A tyrosine on a surface loop marks this site on a RidA family protein from Novosphingobium. Around it, other loop residues supply two phenylalanines, two prolines and a scattering of charges. The binder is a 112-residue nanobody, numbered sequentially rather than by an antibody scheme. All structures and outcomes here are computed, not measured.

Target sequence: MSKVQRFYSDSLPYPRGHYSHASIAGGLMFVSGQLPFDREGKPVGPGFVEQTEAVLANLMTVIESAGATREDIVKVTVFIAGIEHWPEFDKVYAATMGDVRPARSVVPVPELHYGFLVELEAVVAVPG

Starting nanobody: EVQLVESGGGLVQAGGSLRLSCVASGISSNIDFMAWYRQPPGNERDWVATILDDWITAADSVKGRFTVSRDNAKNTLYLQMNSLEPEDTATYYCWDIKNNIWGQGTLVTVSS

That tyrosine, target Y114, initially meets F33 of CDR1 and L52 of CDR2. The binder's T50 and I97 rest on target P43, W55 lies against target R16, and framework W47 covers target E40 to K42. Each round mutates the template, meaning the best design so far.

## Round 1: F33W/I97N

F33W/I97N, in CDR1 and CDR3, is predicted to destabilize the complex. The old side chains pack against target Y114 and P43, respectively, but the mutant cannot be placed reliably. Either the larger ring or the polar amide could be responsible.

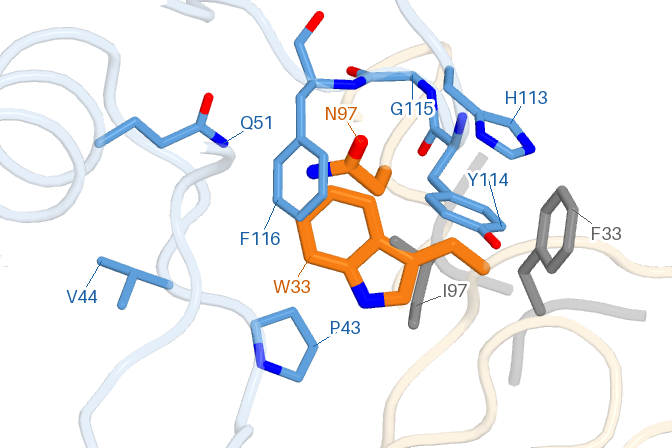
F33W/I97N near target P43 and Y114, with old side chains gray, new ones orange and target residues blue. The close-ups each come from a single predicted structure, whose polar contacts are dashed; the discussion ignores those that don't recur across predictions.

## Round 2: T57N

With T57N in CDR2, the modelled interaction is essentially unchanged. Threonine only grazes target E40 and G41, whereas asparagine hydrogen-bonds to the E40 backbone, and binder F33 gains packing. These additions bring no clear benefit, so the template stays.

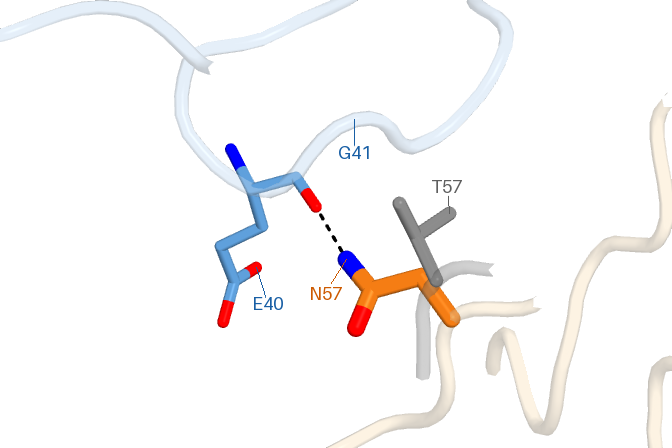
T57N beside target E40 and G41.

## Round 3: F33V/I97M

F33V/I97M gives a better predicted binder and becomes the template. Valine keeps the contact with target Y114, while methionine holds target P43 and also reaches F116, plausibly because it is longer and more flexible. Binder D32 now packs against target Y114, and T57 bonds to the backbone of target G41. This round alone cannot divide the credit.

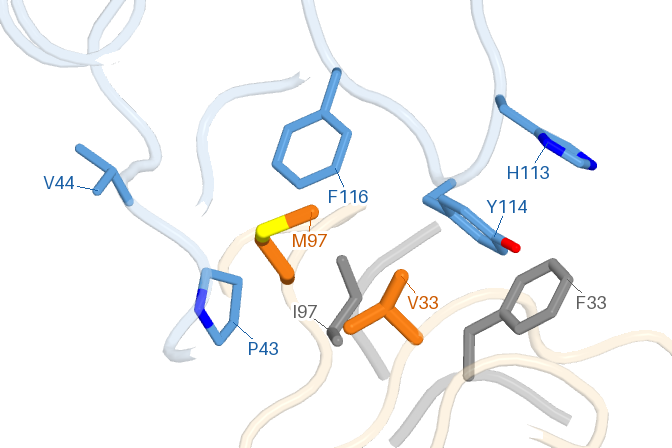
F33V/I97M with target P43, Y114 and F116.

## Round 4: N100Y

The modelled interaction gets weaker with N100Y in CDR3. Tyrosine rests on target P46 just as asparagine does, but the newly acquired contacts of binder D32 and T57 disappear. The ring may shift the nanobody without finding another partner.

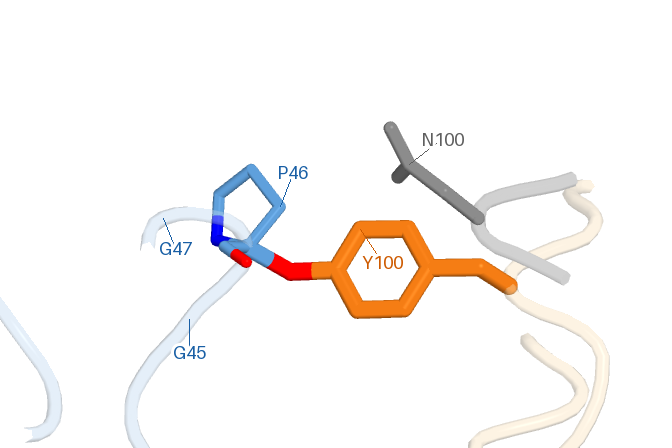
N100Y near target G45 and P46.

## Round 5: A59L/M97P

A59L/M97P is computed to be strongly unfavorable. In the template, A59 of CDR2 brushes target E40 and M97 lies on target P43 and F116; the mutant has no dependable binding geometry. Proline could shorten the reach of CDR3 and distort its backbone, though the leucine may contribute too.

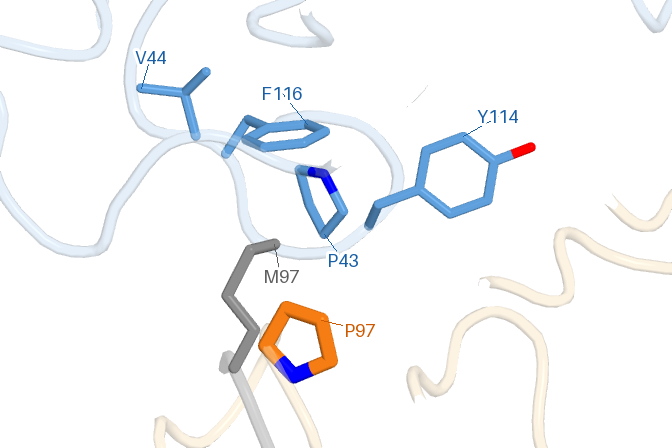
M97P with target P43 and F116.

## Round 6: T50V

T50V in CDR2 is computed to be roughly neutral and is not kept. Both side chains pack against target P43, suggesting that the hydroxyl is dispensable for this contact. Binder W47 and D60 gain packing, while D32 and T57 lose contacts.

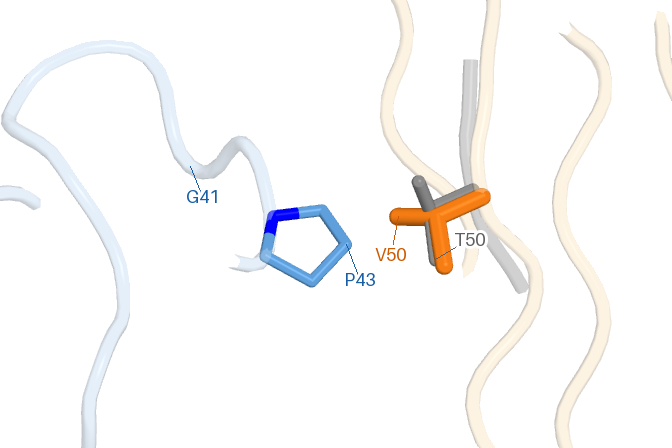
T50V beside target G41 and P43.

## Round 7: W55G

W55G in CDR2 is predicted to stabilize the complex greatly, and it is carried forward. Tryptophan lies against target R16 and F37, whereas glycine hardly reaches R16. The gains come elsewhere: binder D32 hydrogen-bonds to the backbone of target G115, V33 forms a backbone-to-backbone bond with target Y114, and W47 extends onto target P43. Removing the indole probably lets the nanobody settle closer, and glycine's flexibility may help.

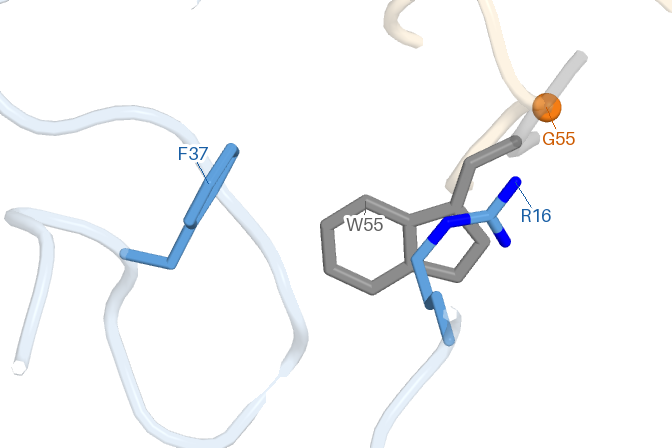
W55G with target R16 and F37.

## Round 8: L52M/G55Y

The CDR2 pair L52M/G55Y makes a much poorer predicted binder. Methionine retains leucine's partners, target F37 and Y114, and adds R16, while tyrosine packs against that arginine and bonds to its backbone. However, binder D53 loses target H113 and W47 loses target P43. The added contacts seem to come at the expense of overall fit.

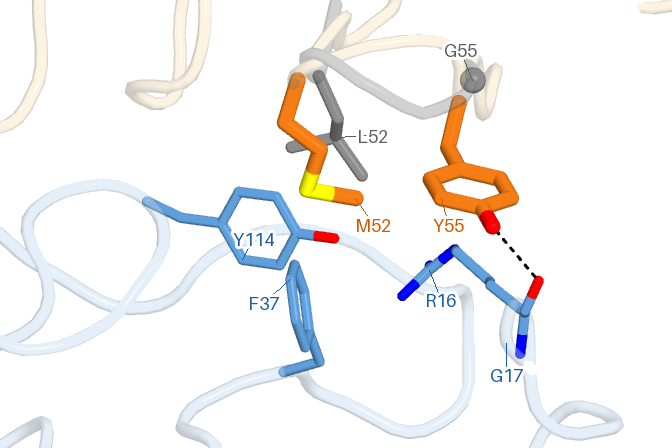
L52M/G55Y among target R16, F37 and Y114.

## Round 9: V33I/D54N

V33I/D54N weakens the modelled interaction. Isoleucine spreads over target F37, P43, Y114 and F116 but lacks valine's backbone bond to Y114. In CDR2, asparagine still engages target R16 but gives up aspartate's hydrogen bond and packing with Y114. Binder D32 also disengages. Lost polar contacts may outweigh the extra packing, though neither mutation is tested alone.

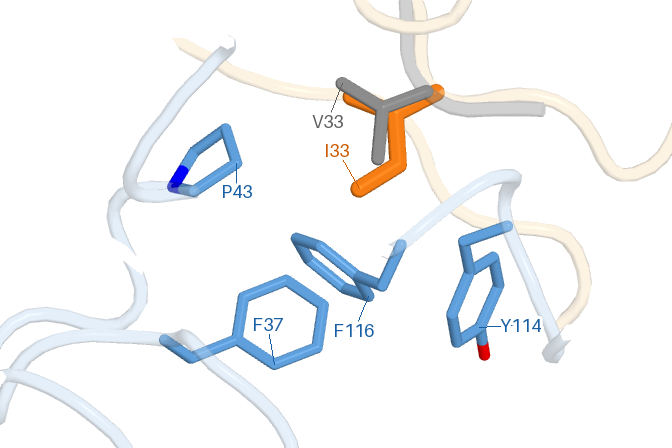
V33I with target F37, P43, Y114 and F116.

## Round 10: G55R

The G55R mutant is expected to be a far weaker binder. Unlike glycine, arginine packs against target R16 and bonds to its backbone, yet binder D32, V33 and D53 lose their hydrogen bonds to target G115, Y114 and H113. Charge repulsion may contribute, but bulk better explains why tryptophan also trails glycine.

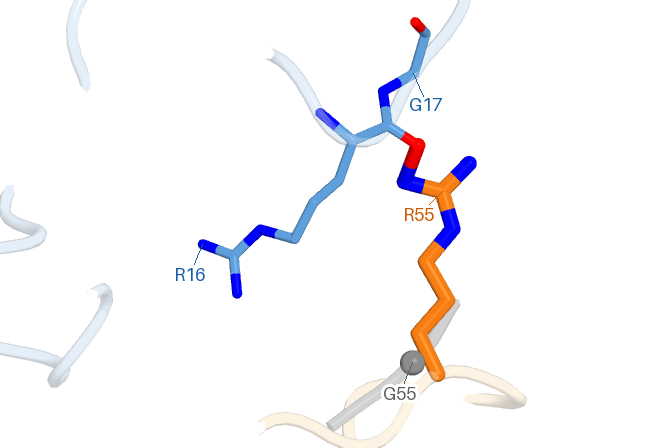
G55R beside target R16 and G17.

## Round 11: L52I

L52I is predicted to destabilize the complex severely. Leucine sits against target F37 and Y114, while the isoleucine variant yields no trustworthy arrangement. Branching next to the backbone may fit poorly, but there are no new contacts to confirm that.

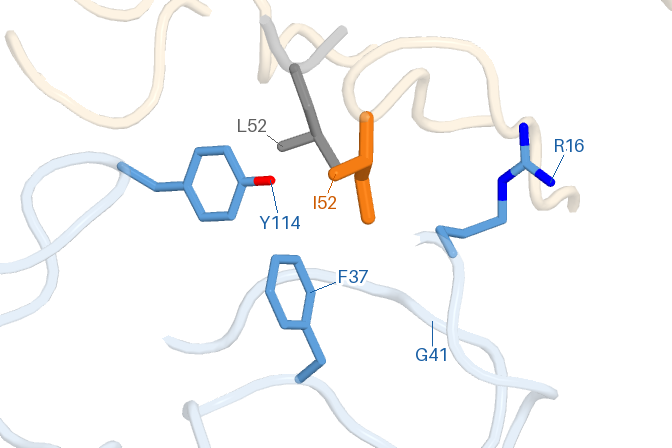
L52I near target F37 and Y114.

## Round 12: D32T/D54R

The modelled interaction gets much weaker with D32T/D54R. Both aspartates pack against target Y114 and supply hydrogen bonds, whereas threonine only skims Y114 and arginine skims target R16 to H18. Binder V33 loses its backbone bond too, and a new bond from D53 to target Y114 apparently cannot compensate.

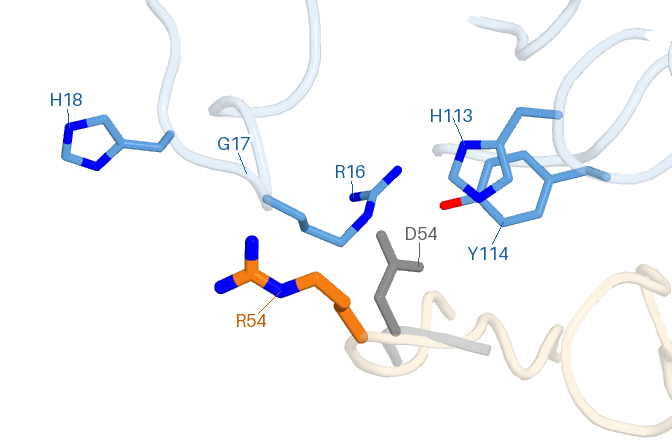
D54R with target R16, G17, H18 and Y114.

## Round 13: D32T

On its own, D32T in CDR1 is computed to be unfavorable. Threonine still packs against target Y114 but bonds to its backbone instead of that of G115, and binder V33 loses its bond to Y114. Aspartate seems to support the better hydrogen-bond pattern. The milder penalty implies that D54R adds harm in the previous round.

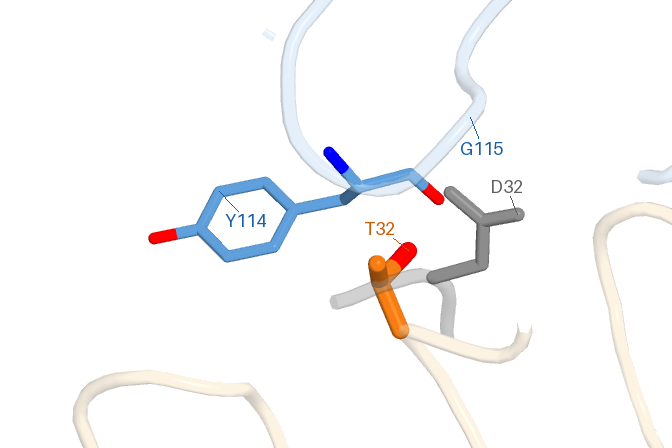
D32T beside target Y114 and G115.

## Round 14: L52G

L52G yields a far poorer predicted binder. Packing against target F37 and Y114 dwindles to a faint touch on Y114, and binder D32 loses its bond to target G115. The leucine apparently fills a hydrophobic space that glycine leaves empty.

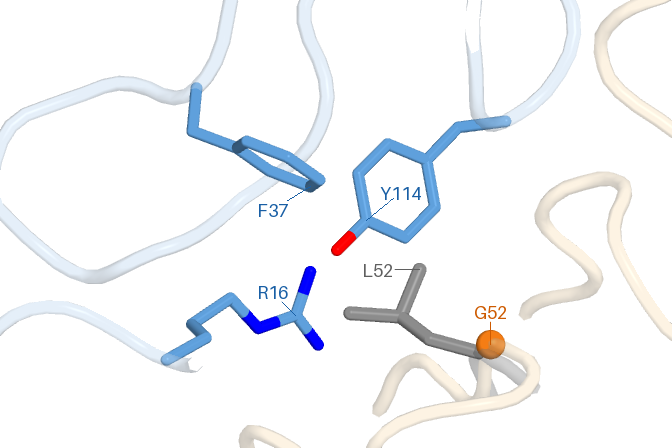
L52G with target R16, F37 and Y114.

## Round 15: M97I

The reversion M97I is predicted to destabilize the complex substantially. In this template methionine spans target G45, P46 and F116, whereas isoleucine packs only against P43, and binder D32 and V33 lose contacts. This isolates the value of methionine in the current design, probably a matter of unbranched reach.

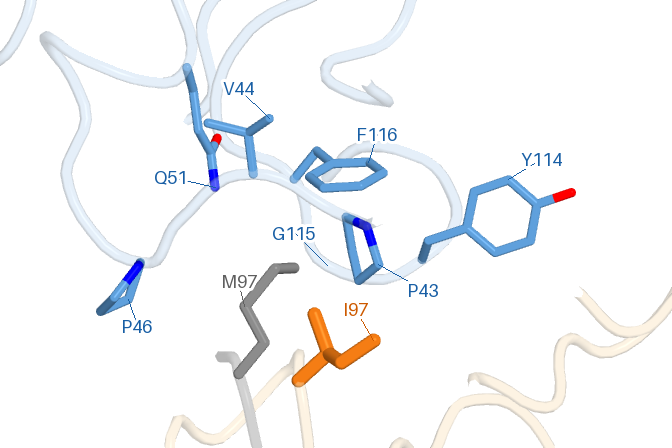
M97I among target P43, P46 and F116.

## Round 16: M97E/N100E

M97E/N100E is expected to give a much weaker binder. The original CDR3 residues cover target G45, P46 and F116, and the mutant has no reliable placement. Burying two carboxylates against this nonpolar patch would plausibly be costly.

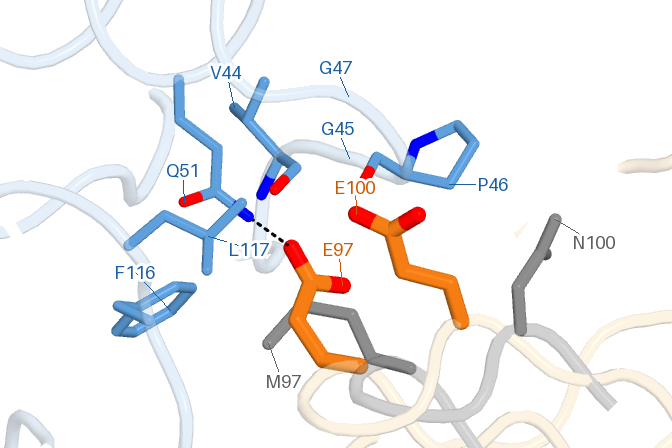
M97E/N100E near target G45, P46 and F116.

## Round 17: T50V/K98N

T50V/K98N is computed to be highly unfavorable. Valine preserves the contact with target P43, but in CDR3 the salt bridge from K98 to target E111 gives way to glancing contacts with target Y114 and G115. Binder D32 and V33 lose hydrogen bonds as well. K98N is the likelier cause, although T50V's neutral result comes from an earlier template.

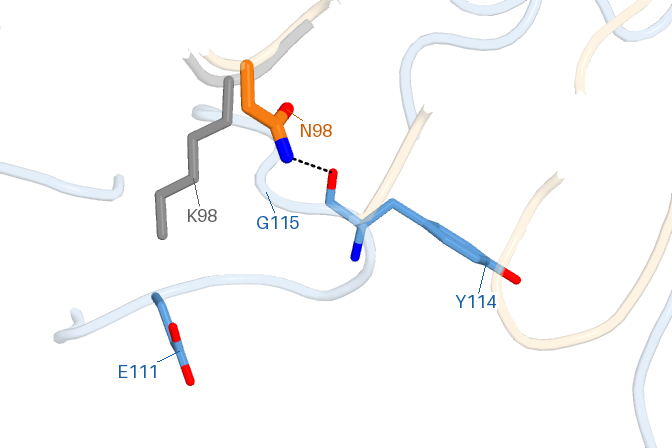
K98N with target E111, Y114 and G115.

## The resulting design

The best design is the round 7 template, F33V/W55G/I97M. It is a far better predicted binder than the start, with a confidently modelled interface.

Final nanobody: EVQLVESGGGLVQAGGSLRLSCVASGISSNIDVMAWYRQPPGNERDWVATILDDGITAADSVKGRFTVSRDNAKNTLYLQMNSLEPEDTATYYCWDMKNNIWGQGTLVTVSS

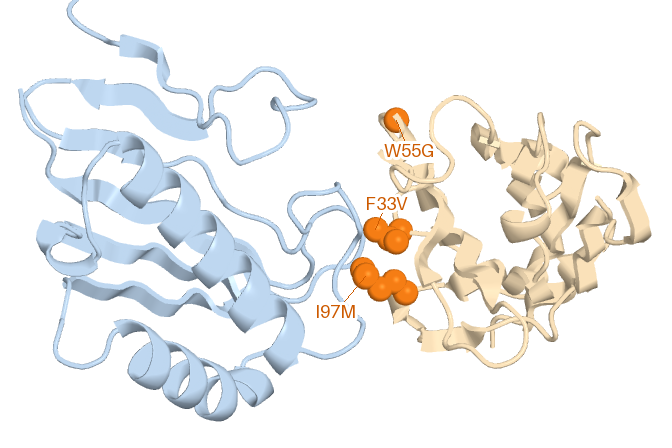
The final complex, with the target pale blue, the binder pale orange and side chains that differ from the start as orange spheres.

## What this target wants

The predictions favor a binder that hydrogen-bonds closely to the target loop from H113 to G115, using aspartates at 32, 53 and 54 and the backbone of residue 33. Valine suits 33, though its contribution is never isolated. A lysine at binder position 98 appears useful for pairing with target E111.

For packing, they favor leucine at 52 against target F37 and Y114, and a long, flexible methionine at 97 against target G45, P46 and F116. Binder W47 and a small branched residue at 50 cover target P43. At 55, glycine fares best among the residues tried.

They argue against bulk at 55, isoleucine or glycine at 52, isoleucine at 97, threonine at 32 and tyrosine at 100. Paired mutations also cast doubt on arginine at 54 and on proline or polar residues at 97. Extra contact with target R16 is a poor predicted trade when it costs hydrogen bonds to the target's Y114 loop.